The target is a bacterial N-acetyltransferase domain-containing protein.

Target sequence: MNHILPLRDYIDQIHNGKGYATAAVSLCLKKAFNEIGLHRVEAGVMPRNLPSIRVLEKVGFRHEGLAKTYLKINGTWEDHKIFAITAE

Starting antibody Fv, numbered sequentially along each chain: VH: QVQLQQSGAELVRPGTSVKISCKASGYSFTDNLLGWVKQRPGHGLEWIGDITPYSGDTNYNEKFKGKATLTADTSSSTAYMQLSSLTSEDSAVYFCATTDPLKTYWGQGTTLTVSS VL: DIQMTQSSSSFSVSLGDRTTITCKASEDIDNDVAWFQQKPGNAPRLLISGGSILGTGVPSRFSGSGSGKDYTLSITSLQTEDVATYYCQQFHSDSYTFGGGTKLEIK

Folding the sequences together gives this model.
């Protein structure tokens, strides 16, 4: 069974579209692993989105690769860095 | 278990440079941020900066740009901080620490004394 | 930089009592705050992160609360091993800052 959740989808269900506090991301991960029982949480971030990359790094996400032309944003297919964290 | 083992105390002259090491074990050093903190009596704790060992990317407190240089050697799981143009203001205990807000682990500290 | 102010530099408190240590941020930090305990000669130890999340292996007599700019560390049933200096730290901005510390002593 594969228990993977995109971070954006989980956070967007709880908060409006403004930037996420590091503590809020940490709390969401704790709930995802301990209460919901997810194994893995992923985040895709455009390389130029340095603030979001920084939050992921602060929380302990590992960089796993670059997804070329991953999502179409404002009419343009954008590359995304893929980050993940797994339950231990 | 996570361990951060720092290099030993340093006694140095003003105007020189010093390089402090922090050897990590018990976690994936390459994939996790490592930060550095300065502690001086009367000045509390000051964050210096951090490094992402995988990429070598650094993020510095503006006060320490030009003073501190952070590097990492992933093959030895060791982070380094070089302090340049040393003055008596640089005399302090320096700590490395993981930056995970839920699981912060600290090195034992390295005492630097800059003596005229 | 976001400034973190701990208005009291020291407290003397009786064994077994409850005490609180406060920290005020210069701007809203959305619970991006951690609390550390430090004893002389030792590195700091994480107590609370994210405003209220208890660190691994930390006794439940420690708790954190707050919102916006105002944050509190609470210690119930004070023990002799709780004699230490306590620091708050914000990690909301990329330039982390610490409070000046509050030294806790037992009367």
């Amino acid at each position: 069974m594969n228990h993977i959740l995109p971070l954006r989808d989980y956070i967007d269900q709880i908060h409006n579209g403004k930037g996420y506090a590091t503590a809020a991301v940490s709390l969401c991960l704790k709930k995802a692993f301990n209460e919901i029982g997810l194994h893995r949480v992923e985040a895709g971030v455009m390389p130029r989105n340095l603030p979001s990359i920084r939050v992921l790094e602060k929380v302990g996400f590992r960089h796993e690769g670059l997804a070329k032309t991953y999502l179409k944003i404002n009419g343009t297919w954008e590359d995304h860095k893929i980050f993940a964290i797994t339950a231990e | 278990q996570v361990q951060l083992q720092q290099s030993g105390a340093e006694l140095v002259r003003p105007g020189t440079s010093v390089k402090i090491s922090c050897k990590a074990s018990g976690y994936s050093f390459t994939d996790n941020l490592l930060g550095w903190v300065k502690q001086r009596p009367g000045h509390g704790l000051e964050w210096i900066g951090d490094i992402t060992p995988y990429s070598g990317d650094t993020n510095y407190n503006e006060k320490f740009k030009g003073k501190a240089t952070l590097t990492a050697d992933t093959s030895s799981s060791t982070a380094y901080m070089q302090l340049s143009s040393l003055t008596s203001e640089d005399s302090a205990v320096y700590f490395c620490a993981t930056t995970d807000p839920l699981k912060t682990y600290w090195g034992q500290g390295t005492t630097l004394t800059v003596s005229s | 930089d976001i400034q973190m102010t701990q208005s009291s530099s020291s407290f003397s408190v009786s064994l077994g009592d409850r005490t609180t240590i406060t920290c005020k941020a210069s701007e809203d930090i959305d619970n991006d705050v951690a609390w550390f305990q430090q004893k002389p000669g030792n590195a700091p130890r994480l107590l609370i992160s994210g405003g209220s999340i208890l660190g691994t292996g930390v006794p439940s007599r420690f708790s954190g609360s707050g919102s916006g700019k105002d944050y509190t560390l609470s210690i119930t049933s004070l023990q002799t091993e709780d004699v230490a200096t306590y620091y708050c730290q914000q990690f909301h901005s990329d330039s982390y800052t610490f409070g000046g510390g509050t030294k806790l002593e037992i009367k």

All structures and effects described here are model predictions, and none has been tested by experiment.

The first design combines heavy-chain D31N with light-chain N31I and D94Y, and predicted binding is essentially unchanged. In CDR-L3, tyrosine gives up the salt bridges from D94 to target R54 and K58, but still lies against R54 and hydrogen-bonds to its backbone, which may compensate. Heavy-chain position 31 loosens its contact with target R62, and light-chain position 31 remains peripheral. The starting design stays as the parent.

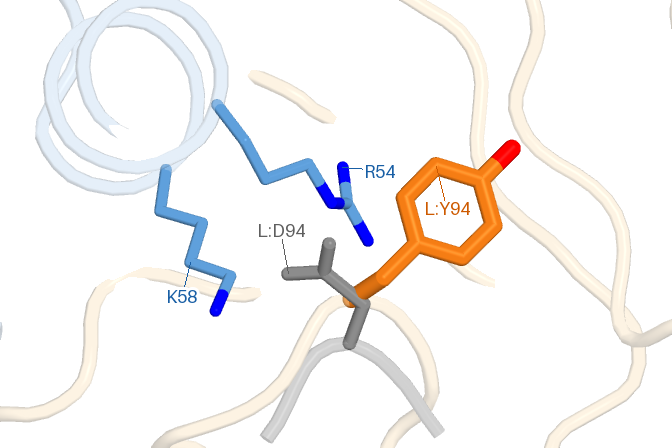
Light-chain D94Y beside target R54 and K58, with the old side chain gray, the new one orange and target residues blue. The close-ups each come from a single predicted structure, whose polar contacts are dashed; a bond that most other predictions lack is treated as absent in the text.

Light-chain D32W, D94S and Y96R together are predicted to weaken binding greatly. The model cannot place this variant reliably, so only the parent's contacts offer clues. D32 hydrogen-bonds to the backbone of target T22 and A23, a role that suits a small carboxylate far better than tryptophan. The design also removes the acid facing target R54 and K58 and puts a positive charge near K58.

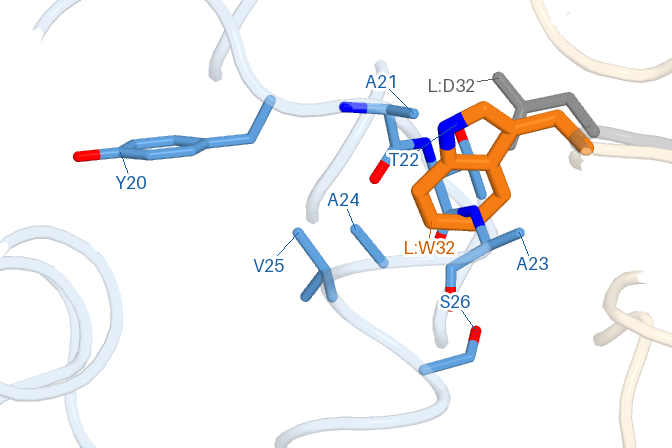
Light-chain D32W laid onto the parent's pose, with target Y20 through S26.

Heavy-chain Y54I, in CDR-H2, leaves the prediction about level and is not kept. Tyrosine rests against target H63 and hydrogen-bonds to it, whereas isoleucine finds no lasting partner. Light-chain D94 gains a backbone hydrogen bond with target R54, and the H63 contact appears dispensable in this parent.

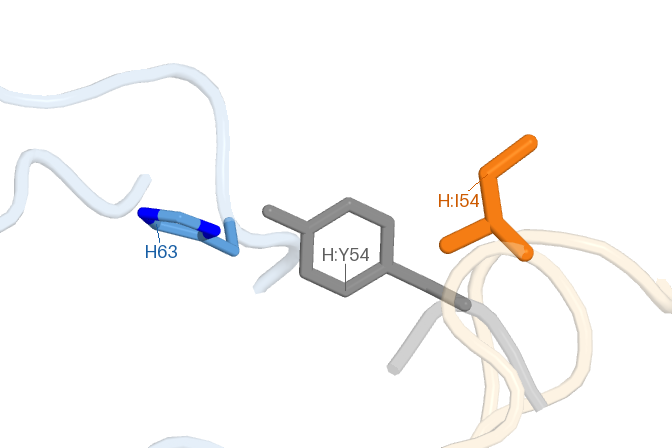
Heavy-chain Y54I near target H63.

Heavy-chain T104I with light-chain I53L and Y96W also makes little computed difference, and the parent stands. Position 104 has no stable target contact with either side chain. Leucine at 53 keeps target L27 but loses K30, and tryptophan at 96 only grazes K58. New contacts from heavy-chain L33 and T99 to K58 may offset these losses, although heavy-chain D57 now sits near the like charge of target E57.

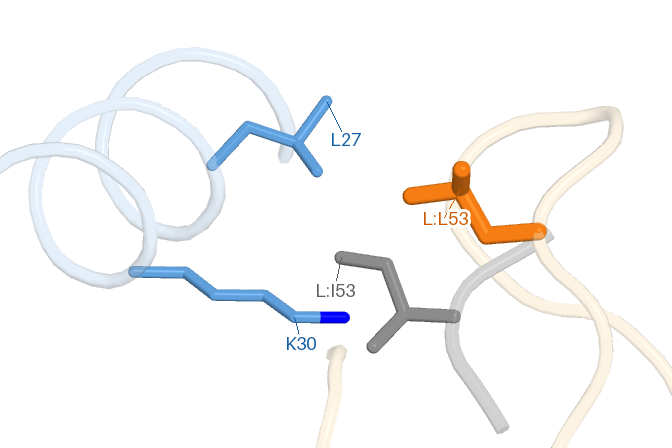
Light-chain I53L with target L27 and K30.

Light-chain F91E is computed to be unfavorable and yields no dependable pose. The parent's phenylalanine, in CDR-L3, covers target T22 and A23 while its backbone hydrogen-bonds to K58. These small helical residues offer no countercharge, so a glutamate would probably shed water with little in return.

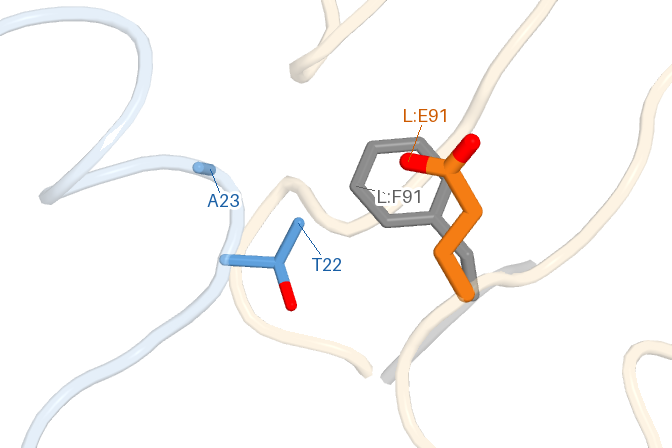
Light-chain F91E next to target T22 and A23.

The design with heavy-chain N59Y and D100R and light-chain D30N comes out ahead in the prediction and becomes the parent. Tyrosine meets target R54 as asparagine did, but offers a broad ring of the kind that arginine often stacks against. Position 100, in CDR-H3, swaps charge while only skimming target V59, and position 30 stays at the margin of A21 and A23. Light-chain F91 loses its contact with A23. The gain cannot be assigned to any one mutation.

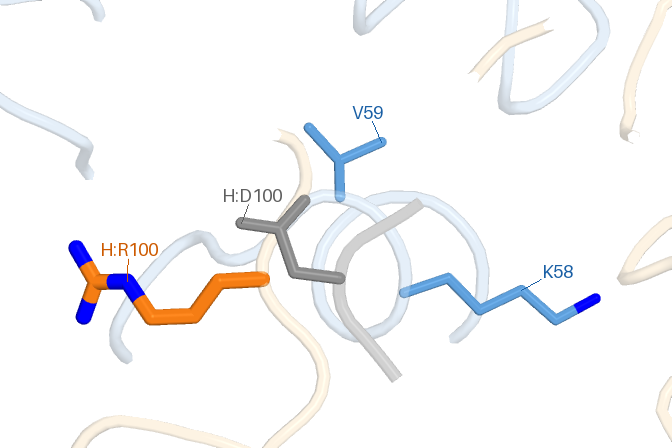
Heavy-chain D100R near target K58 and V59.

Heavy-chain T52Y and Y59G, combined with light-chain F91A, are predicted to diminish binding sharply, and the complex becomes uncertain. The rings that met target R54 and T22 are both removed, while a large one replaces the small threonine beside E57. Lost packing and crowding are both plausible causes.

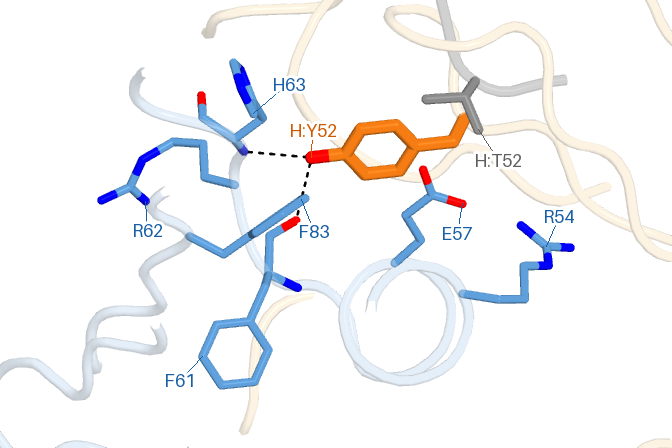
Heavy-chain T52Y with target R54, E57 and H63 among its neighbors.

With heavy-chain L33D and Y59K and light-chain D94Q, the design falls far behind in the prediction and has no reliable binding geometry. Judging from the parent, aspartate replaces a leucine lying against acidic target E57, lysine approaches basic R54, and glutamine cannot keep the salt bridges to R54 and K58. Each change appears to work against the local charge pattern.

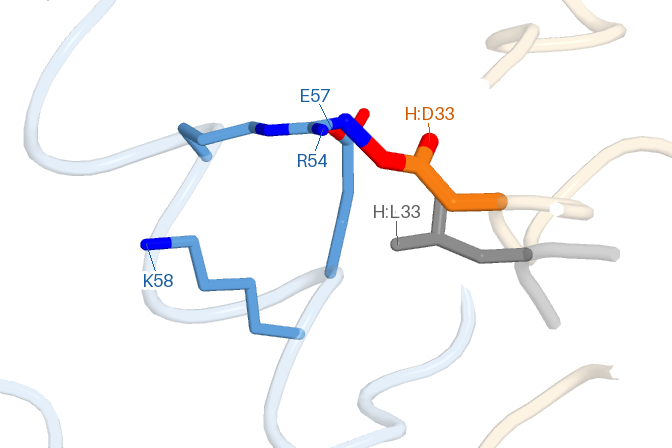
Heavy-chain L33D facing target R54, E57 and K58.

Heavy-chain Y59E alone is predicted to weaken binding. Glutamate still contacts target R54 but forms no salt bridge with it. Since heavy-chain D50 and light-chain D94 already pair with that arginine, another acid is presumably worth less than an aromatic face.

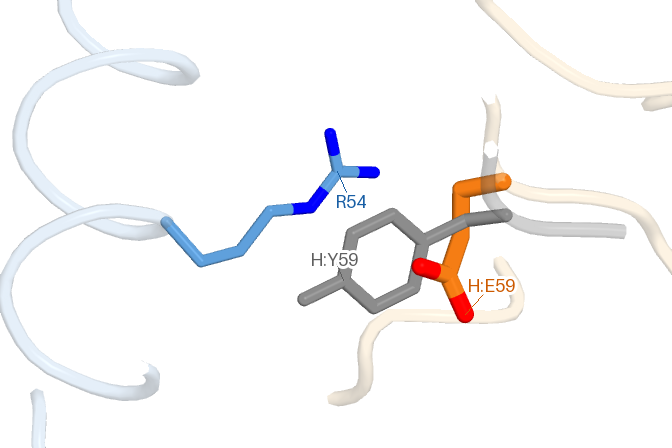
Heavy-chain Y59E beside target R54.

Heavy-chain P101N is computed to be roughly neutral and is not carried forward. This CDR-H3 proline only brushes target S26 and V59, while asparagine reaches I85 and hydrogen-bonds to E88 and the T86 backbone. Neighboring contacts shift too, and heavy-chain R100 comes close to target R62. That repulsion, or the cost of desolvating polar groups, may cancel the benefit.

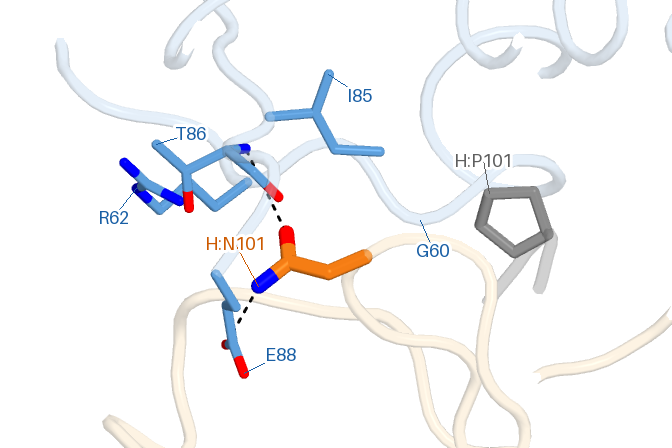
Heavy-chain P101N with target I85, T86 and E88, the parent laid onto the new pose.

Heavy-chain Y54H comes out behind in the prediction. Histidine lies against target H63 just as tyrosine does, and heavy-chain D31 and T52 even gain hydrogen bonds to H63 and E57, respectively. The contacts do not explain the loss, particularly as isoleucine was tolerated here in the earlier parent.

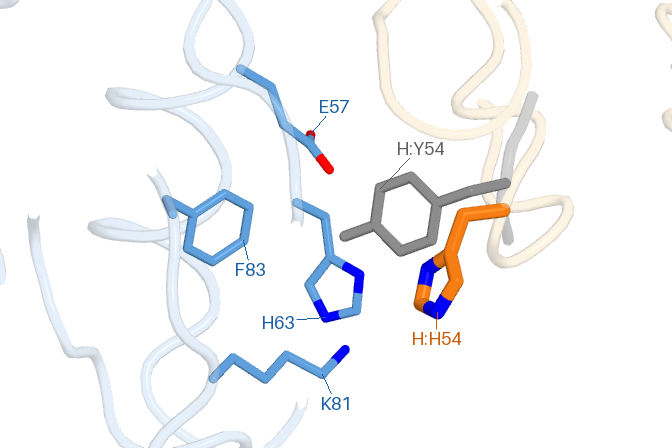
Heavy-chain Y54H with target E57, H63, K81 and F83.

Light-chain F91Y is predicted to strengthen binding and is carried into the parent. The ring still sits on target T22, the backbone still bonds to K58, and light-chain Y96 gains a hydrogen bond to R54. Unlike glutamate, tyrosine preserves the aromatic surface. Its hydroxyl has no evident target partner, so the benefit may be indirect.

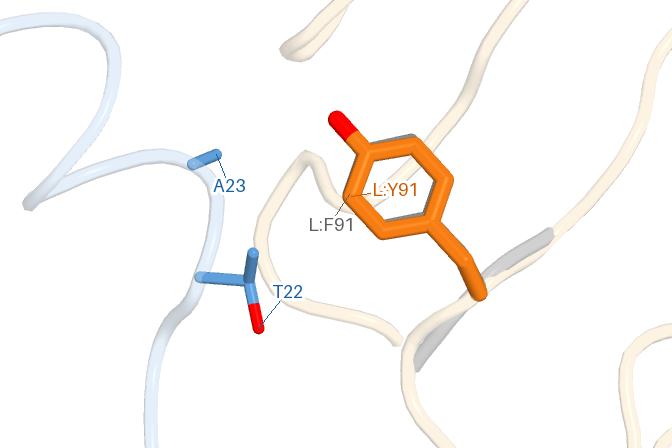
Light-chain F91Y against target T22 and A23.

Heavy-chain T52Y and Y59D with light-chain S93D are computed to be highly unfavorable, leaving the pose unresolved. The parent's T52 now hydrogen-bonds to target E57, an arrangement that the much longer tyrosine is unlikely to reproduce. Position 59 again trades its ring for an acid. S93 binds target K58 through its backbone, so the effect of its new side chain is unclear.

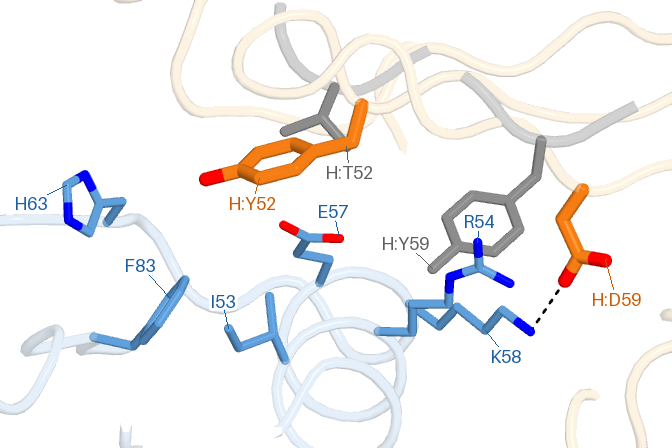
Heavy-chain T52Y and Y59D around target R54, E57, K58 and H63.

Heavy-chain R100L is predicted to diminish binding. Arginine has no persistent target contact, and leucine makes only glancing ones with V59 and G60. Heavy-chain N32 loses its hydrogen bond to the G60 backbone, while D31 gains one to H63. Position 100 may therefore act by arranging the neighboring loops.

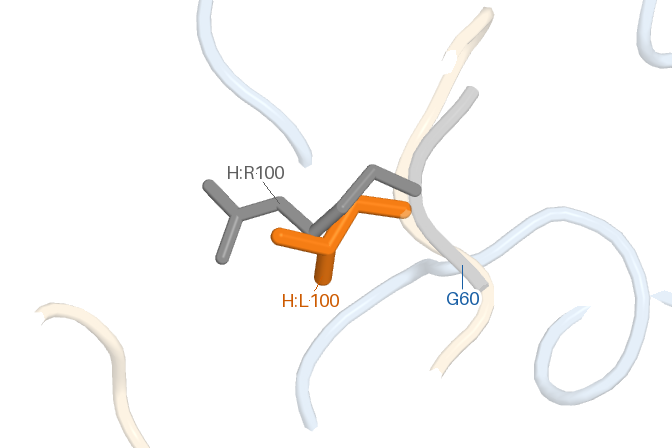
Heavy-chain R100L near target G60.

Heavy-chain D31W and Y59Q plus light-chain N31R come out far behind in the prediction, with no trustworthy pose. A bulky neutral ring replaces the acid beside target R62, position 59 loses its ring at R54, and a long cation appears near A23. The shares of the loss cannot be separated, though Y59E has already suggested that the tyrosine matters.

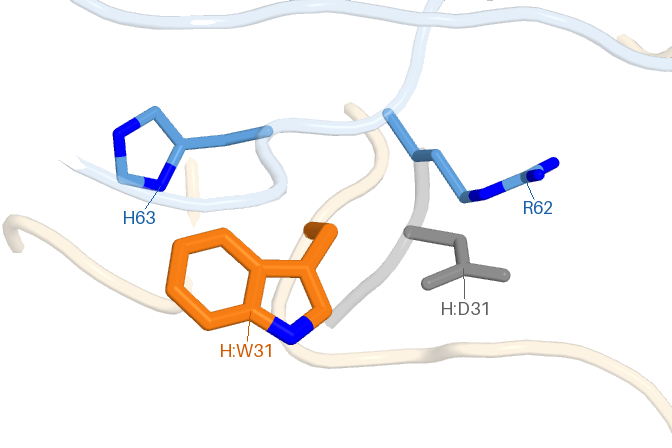
Heavy-chain D31W laid onto the parent's pose, with target R62 and H63.

Heavy-chain P101Y is predicted to boost binding and gives a new parent. In the preceding parent, proline contacts only target I85. Tyrosine spans L29 and F33 on the helix as well as I85 on the strand, and hydrogen-bonds to the K30 backbone. Covering this hydrophobic patch probably supplies what the smaller, polar asparagine could not.

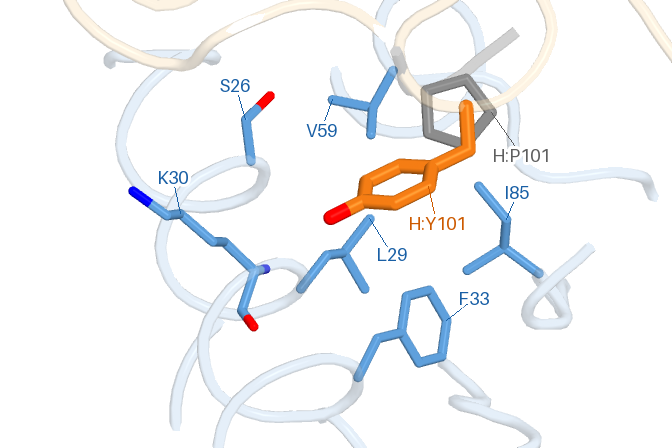
Heavy-chain P101Y among target L29, K30, F33 and I85.

Light-chain D94W is computed to be unfavorable. Tryptophan lies against target L50, P51 and R54 but forfeits the salt bridges to R54 and K58, and the added nonpolar contact apparently does not repay them. Tyrosine was tolerated here, though alongside other mutations and with a backbone hydrogen bond that tryptophan lacks.

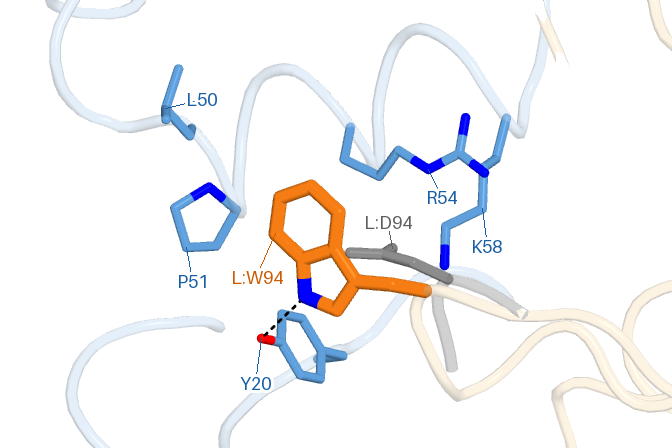
Light-chain D94W with target L50, P51, R54 and K58.

Light-chain N30F, in CDR-L1, has no appreciable predicted effect, and asparagine is retained. It rests against target A21, whereas phenylalanine makes only light contact with K18, A21 and A23. This edge of the site seems to offer a ring little to grip.

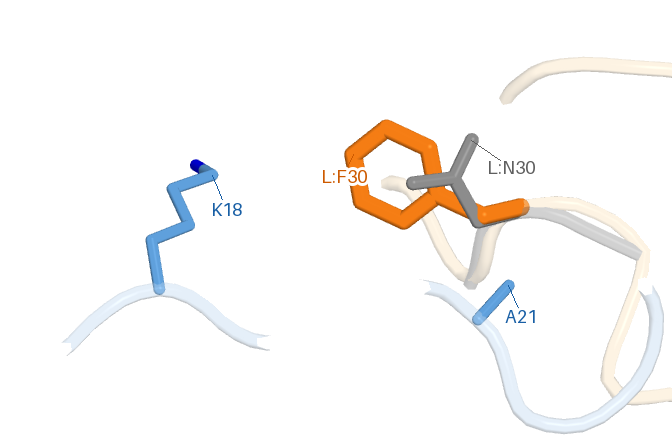
Light-chain N30F near target K18 and A21.

The best design overall carries heavy-chain N59Y, D100R and P101Y with light-chain D30N and F91Y. It comes out far ahead of the start in the prediction, with a confidently modelled interface.

Final sequence: VH: QVQLQQSGAELVRPGTSVKISCKASGYSFTDNLLGWVKQRPGHGLEWIGDITPYSGDTYYNEKFKGKATLTADTSSSTAYMQLSSLTSEDSAVYFCATTRYLKTYWGQGTTLTVSS VL: DIQMTQSSSSFSVSLGDRTTITCKASEDINNDVAWFQQKPGNAPRLLISGGSILGTGVPSRFSGSGSGKDYTLSITSLQTEDVATYYCQQYHSDSYTFGGGTKLEIK

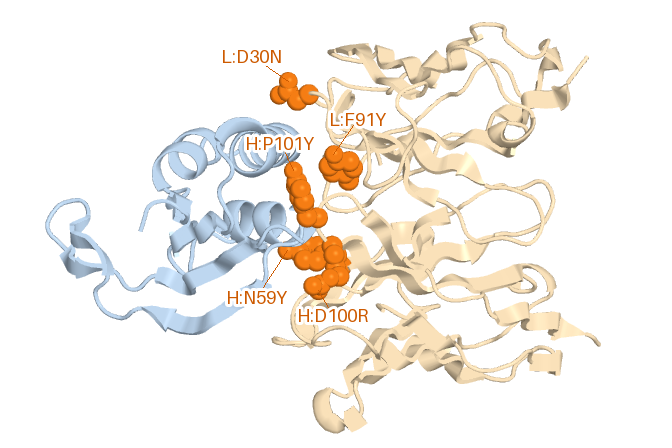
The final complex, with the target pale blue, the binder pale orange and side chains that differ from the start as orange spheres.

Against this target, the predictions favor acids and aromatic rings around R54 and K58. Heavy-chain D50 and light-chain D94 supply the salt bridges, heavy-chain Y59 and light-chain Y96 supply the rings, and the CDR-L3 backbone holds K58. Near target T22 and A23, the favored design keeps a small hydrogen-bond acceptor at light-chain 32 and a tyrosine at light-chain 91. The hydrophobic patch of target L29, F33 and I85 rewards tyrosine at heavy-chain 101. Arginine is preferred to leucine at heavy-chain 100, despite making no steady contact.

The predictions disfavor glutamate at heavy-chain 59 or light-chain 91, tryptophan at light-chain 94 and histidine at heavy-chain 54. Bulk at heavy-chain 52 or light-chain 32 and an acid at heavy-chain 33, facing target E57, are also suspect, although these appear only in combination with other mutations.